The binder covers a patch of helices and loops on a protein-tyrosine-phosphatase from Hyphomicrobiales, where a leucine and two glycines lie among charged side chains.

Target sequence: MTEPKIVAFVCLHGSAKSLIAAEYFSRLAQARGLELSGTTSGPEPDAEVPSNVIEGLLGRGIDARHRVPERVSAPALARAGHIVSFGCDLDGFVGANRAIERWDDCPAVSDDFDIAWTFITGRVGQLFDRLTAEV

Starting binder: QLSGFTAEEIIFIQYIPGDPKMAERSYKLRLKYLLKKAKSGKAKKKAKKRAKKALKLGLKLHKKNN

This is the structural model for those sequences.
């Protein structure tokens, strides 16, 4: 069993919940000098990242203006060591026995960015600690 | 020196965009967020001071690392 190199975060549109999670996870890894990263995708990707997400992330020092929401792909998910879903259906993209961590209770980013940020960064922090085995 | 900053502040300091125009926009958006949370004029003044300190340090660290 190898240590996961990629954590795939997936939400319906690949442009809000999963983007926030991946950006935060990747920065936690970078701060520790670890070769881990988070990715973002969705089965029904938006054409662009919503302006409220761009502004919310920029207020946290994260520049997401160049990000283009990506369609989820089975090869990319197969390469991921861990998959987190924000309630989207991944049938047809993963094998029937693939374990998926589900955060279906994540508040909608469009309702309140600050509340969603707090939820997502809390869950991502806990996940990061589990995957890196705090030493 | 990052001593005395919160985890959220540290992310802002370490990852603020290097482009001055984007750094200023990032700072303004962070300030808007912090002032929304402040419940008094005194708290608003404190939030402004900390946000400026974080911005200056972030720009200094970006310049030093490049």
């Amino acid at each position: 069993m190898t240590e996961p190199k990629i954590v795939a975060f997936v939400c319906l549109h690949g442009s809000a919940k999963s983007l926030i999670a991946a950006e935060y996870f990747s920065r936690l890894a970078q701060a520790r000098g670890l070769e881990l990263s988070g990715t973002t995708s969705g089965p029904e990707p938006d054409a662009e990242v919503p302006s409220n997400v761009i502004e919310g992330l920029l207020g946290r020092g994260i520049d997401a203006r160049h990000r283009v929401p990506e369609r989820v792909s089975a090869p990319a998910l197969a390469r991921a060591g861990h998959i987190v879903s924000f309630g989207c259906d991944l049938d047809g993209f993963v094998g029937a026995n693939r374990a998926i961590e589900r955060w279906d209770d994540c508040p909608a980013v469009s309702d309140d960015f600050d509340i969603a940020w707090t939820f997502i960064t809390g869950r991502v922090g806990q996940l990061f600690d589990r995957l890196t085995a705090e030493v | 020196q990052l001593s005395g900053f919160t985890a959220e502040e540290i992310i802002f300091i370490q990852y603020i965009p290097g482009d001055p125009k984007m750094a200023e926009r990032s700072y303004k958006l962070r300030l808007k967020y912090l002032l929304k949370k402040a419940k008094s004029g005194k708290a608003k003044k404190k939030a402004k001071k900390r946000a400026k300190k974080a911005l200056k340090l972030g720009l200094k660290l970006h310049k030093k690392n490049n």

All structures and binding outcomes here are computer predictions, and none has been measured.

The patch centres on target L58 to R65. The binder's first helix meets target Y24, R27, L58 and R60, while its second crosses E55, L58 and G59 and reaches R60, R65 and D114. Each variant is made from the current lead, initially the starting binder, and its changes are kept only if it ranks better.

What happens with Y15T in the binder's first helix and Y33E in its second?

Prediction: The variant ranks worse. Binder Y15 rests against target R27, and Y33 against target R60 and D114. The variant cannot be placed reliably, but losing the rings or bringing an acid near D114 could explain the result.

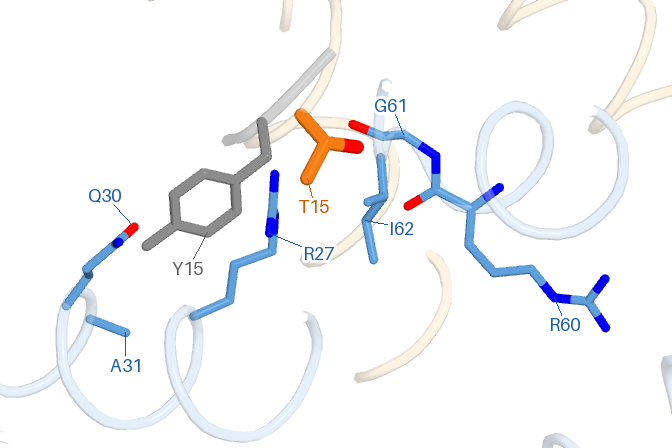
Y15T overlaid on the lead's pose, with the old side chain gray, the new one orange, and target residues including R27 and R60 blue. In every panel, a dashed line is a polar contact in that particular model; the text goes by what most predictions agree on, which may be fewer bonds.

How does the binder fare with E8S and M22D?

Prediction: It is predicted to bind worse. In the lead, first-helix E8 forms a salt bridge with target R60, and second-helix M22 lies against target L58 and R65. The new contacts are uncertain, though serine lacks the charge for that bridge and aspartate lacks methionine's reach.

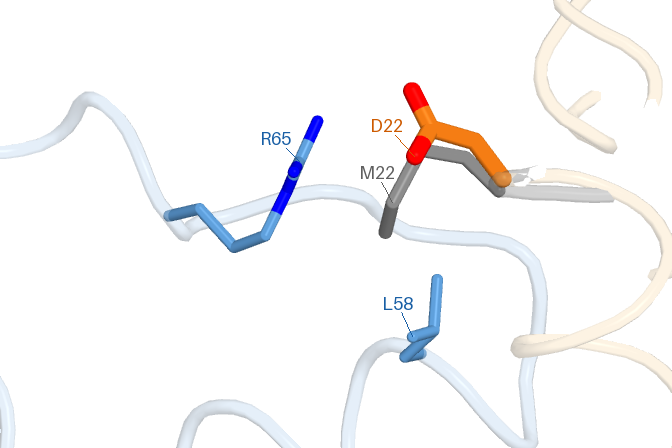
M22D overlaid on the lead's pose, beside target L58 and R65.

What does S26H, in the second helix, do alone?

Prediction: The modelled interface deteriorates. Binder S26 sits against target L58 and hydrogen-bonds to its backbone. No dependable pose emerges with histidine, whose ring may be too large for so close an approach.

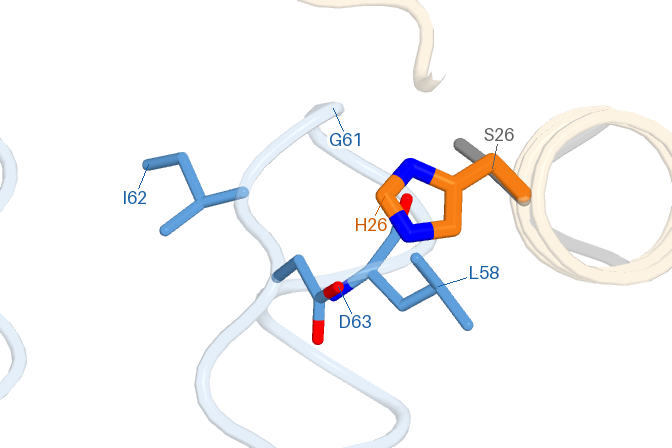
S26H overlaid on the lead's pose, near target L58 and G61.

What about F12N together with S26Y?

Prediction: This is a poorer predicted binder. The first helix gives up the ring that leans on target R60, while a bulky ring replaces serine beside target L58. Either could be costly, and the bound arrangement is unresolved.

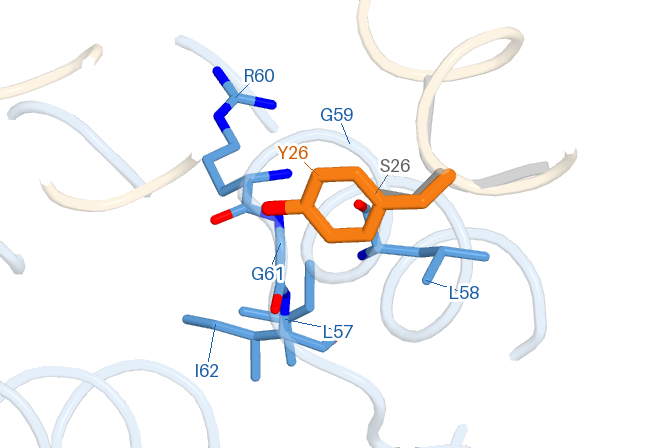
S26Y overlaid on the lead's pose, along target L57 to I62.

How do E8F and Y15H affect binding?

Prediction: The modelled interaction gets weaker. Phenylalanine cannot keep the salt bridge to target R60, and histidine offers target R27 a smaller, more polar ring. Without a trustworthy pose, these remain possible causes.

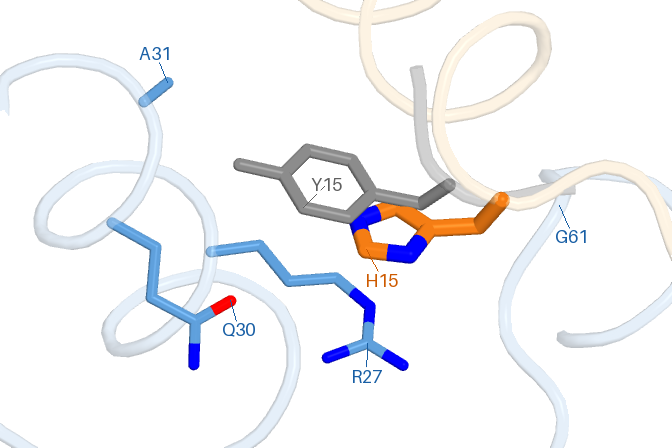
Y15H with target R27, Q30, A31 and G61.

What follows from S26V and Y33D?

Prediction: The design ranks worse. Its placement is unclear, but branched valine may crowd target L58, and aspartate replaces the ring lying on target R60 and D114 with a short acid.

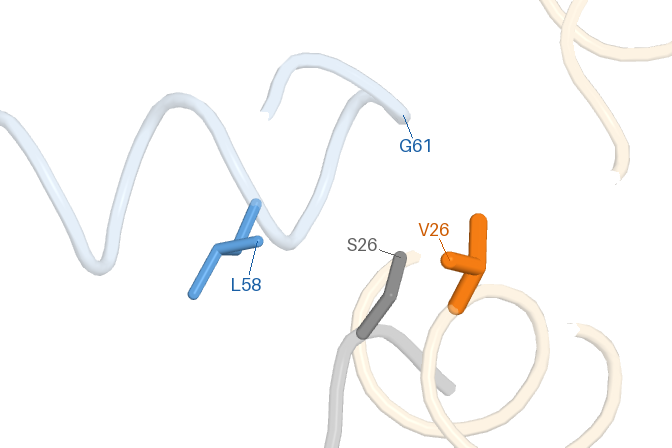
S26V beside target L58 and G61.

What if E8D is paired with R30Q?

Prediction: The pair makes a poorer predicted binder. Aspartate keeps the charge but may fall short of target R60, while glutamine replaces the second-helix arginine covering target G59. Neither new side chain can be located with confidence.

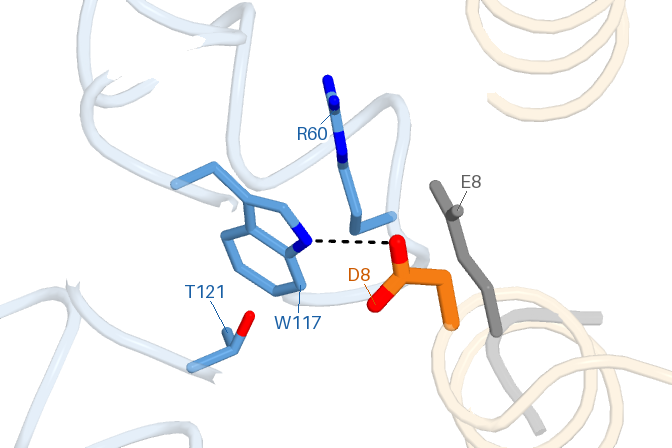
E8D with target R60, W117 and T121.

Does R25K, in the second helix, make a difference?

Prediction: It ranks about the same and is not kept. Binder R25 forms a salt bridge with target E55 and touches L58. Lysine is also long and positive, so it may serve similarly, although its contacts are undetermined.

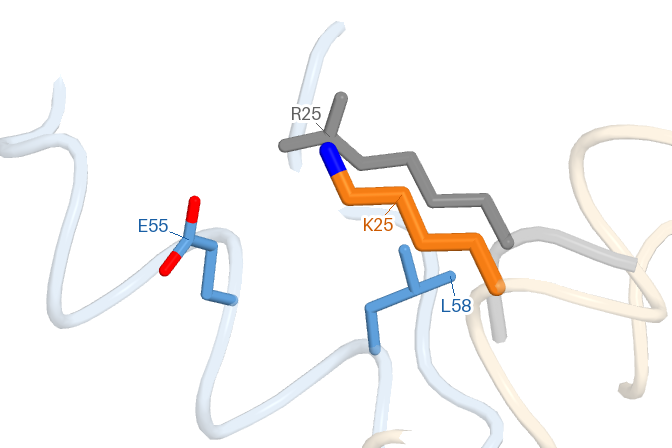
R25K with target E55 and L58.

What comes of Q14V and S26W?

Prediction: The modelled interface deteriorates. First-helix Q14 only grazes target A31, whereas binder S26 sits close against target L58. Crowding by tryptophan seems the likelier cause, but there is no firm pose to check it against.

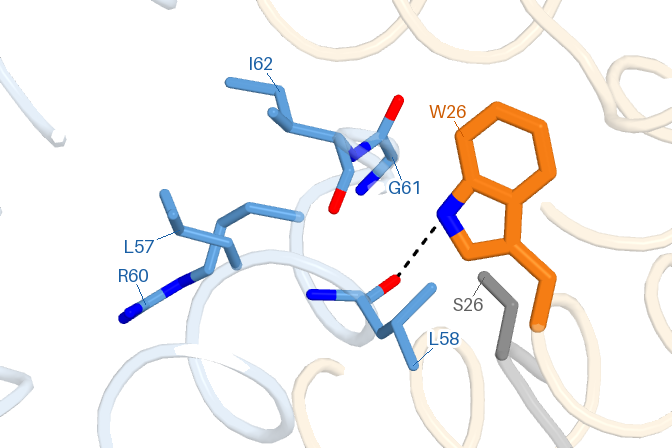
S26W near target L58, R60 and G61.

How does M22N do by itself?

Prediction: The variant is predicted to bind worse. Methionine spans target L58 and R65, and the shorter, polar asparagine probably cannot cover the same ground. Where it settles is uncertain.

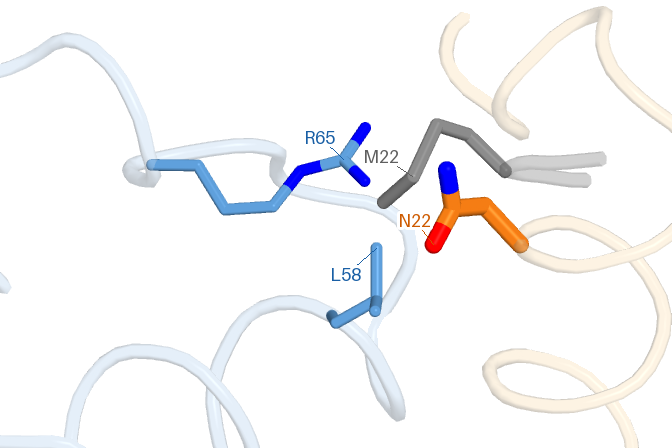
M22N beside target L58 and R65.

What is the effect of combining E8Q, I11V and Y33L?

Prediction: The modelled interaction gets weaker. The changes remove the charge facing target R60, shorten the first-helix side chain on target Y24, and take away the ring on target R60 and D114. No reliable pose results, and their effects cannot be separated.

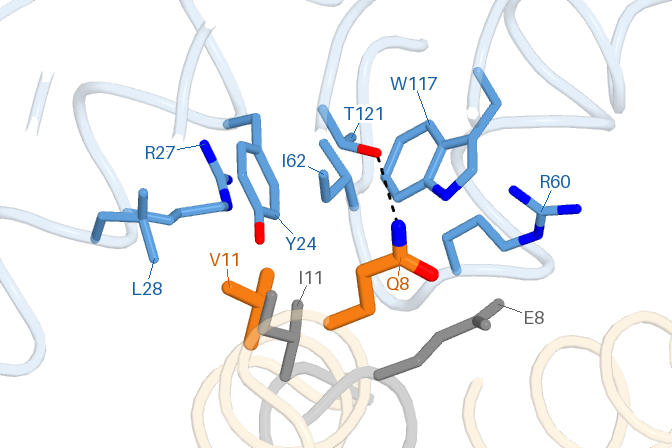
I11V and E8Q with target Y24, R27, R60 and W117.

Where do M22E and S26A leave the design?

Prediction: It ranks better and becomes the current lead. Binder E22 forms a salt bridge with target R65, perhaps because glutamate combines charge with reach. A26 gives up serine's hydrogen bond and only brushes target L58 and G59, suggesting that smallness matters more there than the bond. Elsewhere, binder Y15 shifts from target R27 to L58 and D63, and binder R25 loses its bridge to target E55 and nears the like-charged R65. Neither change can be credited alone.

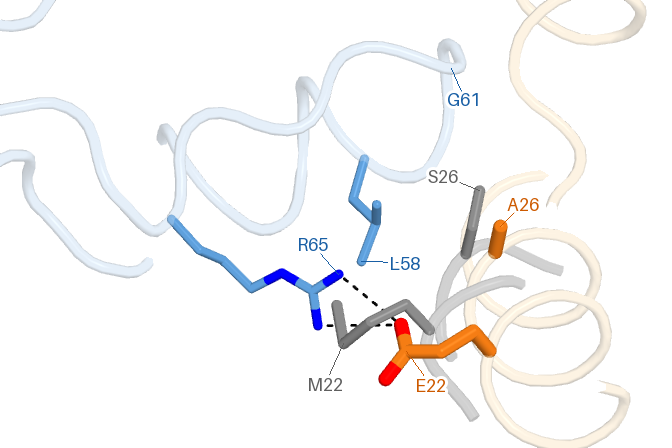
S26A and M22E with target L58, G61 and R65.

What do E8F and Y15N do to this lead?

Prediction: The result is a far poorer predicted binder. In the lead, E8 pairs with target R60 and touches W117, while Y15 covers target L58, G61 and D63. Losing both charge and ring plausibly loosens the first helix, though the variant's position is unresolved.

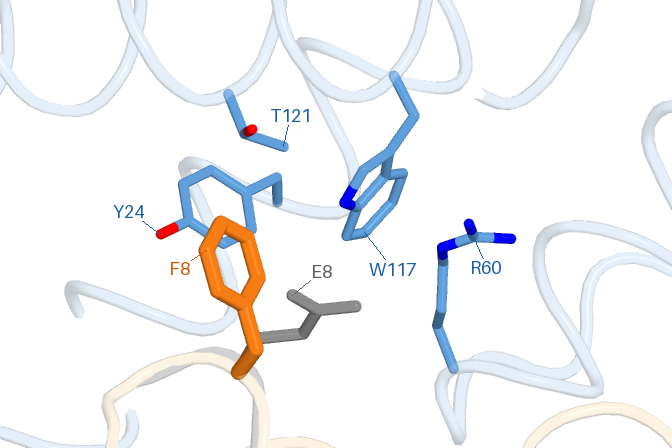
E8F among target Y24, R60, W117 and T121.

How about E22L with R25V?

Prediction: This variant ranks worse. Leucine contacts target L58 and R65 but cannot form the salt bridge. Valine removes a positive charge near R65, yet hardly reaches L58. Binder Y15 also returns to target R27, leaving L58, G61 and D63. The lost bridge and packing may outweigh binder F12's new contacts with target G59 and G61.

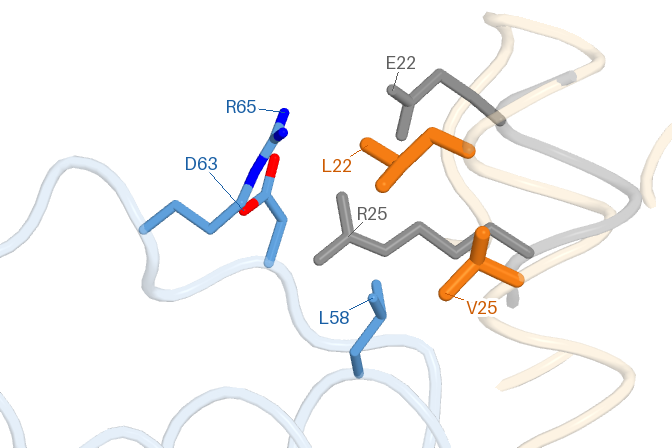
E22L and R25V with target L58, D63 and R65.

What happens when I11L, Y15W and R25T come together?

Prediction: The modelled interface deteriorates sharply. Binder I11 fits among target Y24, R27 and I62, and binder Y15 and R25 both touch target L58. Altered branching, a larger ring and a shorter side chain could each disturb that fit, but the new contacts cannot be established.

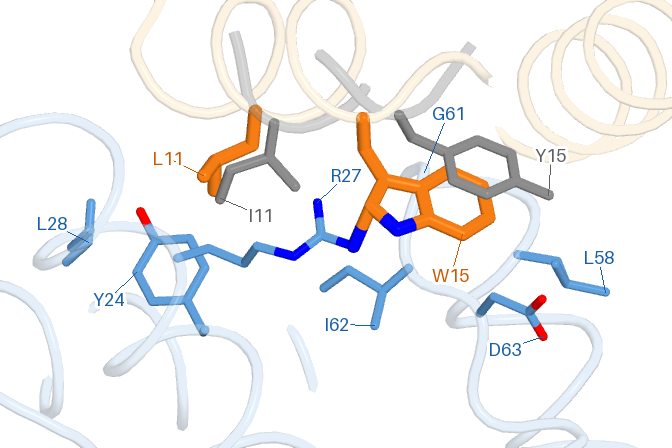
Y15W and I11L near target Y24, R27, L58 and I62.

What does Y15F do alone?

Prediction: The modelled interface improves, and the change is kept. Without its hydroxyl, the ring moves from target L58, G61 and D63 to R27 and Q30. Binder I11, F12 and Q14 gain contacts with target L28, G59 and A31, respectively. A less polar ring of similar size may let the first helix settle more snugly.

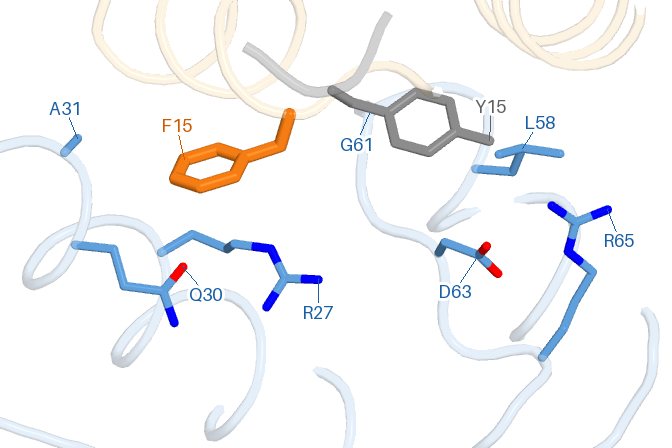
Y15F with target R27, Q30, L58, G61 and D63.

How does the lead respond to P17A, G18K and K46R?

Prediction: It is predicted to bind better, and all three carry forward. First-helix P17 touches target L58, but A17, neighbouring K18 and third-helix R46 make no lasting target contact. Binder F15 gains target L58 and G61, and I11 trades target L28 for G61, while binder F12 and Q14 lose target G59 and A31. The benefit may be indirect, through helix shape, as the contacts do not clearly explain it.

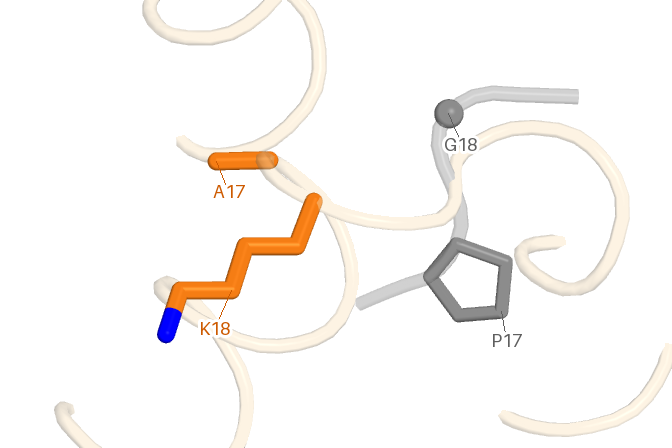
P17A and G18K, with the old binder overlaid on the new pose and no target residue near enough to draw.

What results from K37A in the second helix and K64I in the third?

Prediction: The modelled interaction gets stronger, making this the current lead. Neither position steadily touches the target before or after. Binder R30 gains a hydrogen bond to the backbone of target G59, and binder Y33 now rests on that glycine too. How the changes bring this about is unclear.

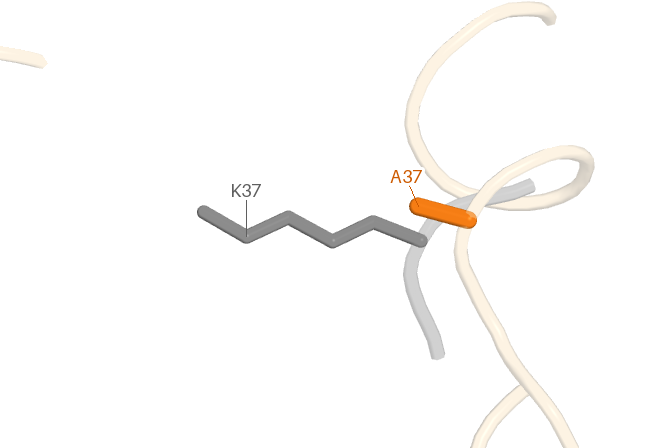
K37A, with no target residue near enough to draw.

That variant is the best overall and ranks far better than the start, with a confidently predicted interface. It carries Y15F, P17A, G18K, M22E, S26A, K37A, K46R and K64I.

Final binder: QLSGFTAEEIIFIQFIAKDPKEAERAYKLRLKYLLKAAKSGKAKKRAKKRAKKALKLGLKLHKINN

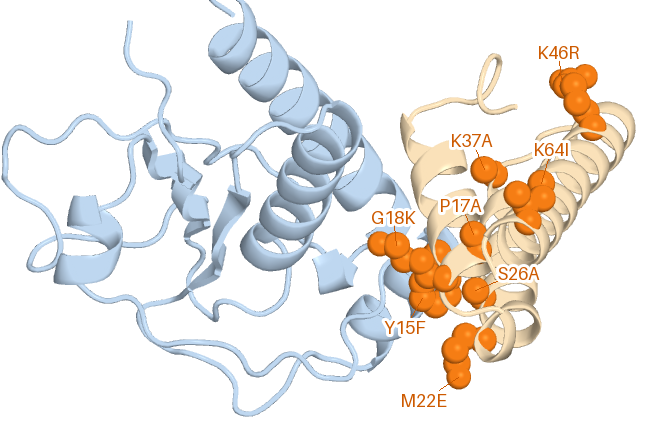
The final complex, with the target pale blue, the binder pale orange and side chains that differ from the start as orange spheres.

What does this target want from a binder?

The predictions favor close packing around target L58 to I62, flanked by two salt bridges: binder E8 to target R60, and binder E22 to target R65. On the first helix, they favor isoleucine at 11 against target Y24, R27 and I62, and phenylalanines at 12 and 15 against target R60 and L58, respectively. On the second, they favor a small residue at 26, joined on target L58 by the longer R25 and L29, with arginine at 30 and tyrosine at 33 over target G59.

They disfavor bulk at binder position 26, short polar residues at 22, and replacing E8 or the rings at 12 and 33. Most of these preferences are inferred from combined changes. The most direct evidence is for phenylalanine over tyrosine at 15, and against histidine at 26 and asparagine at 22.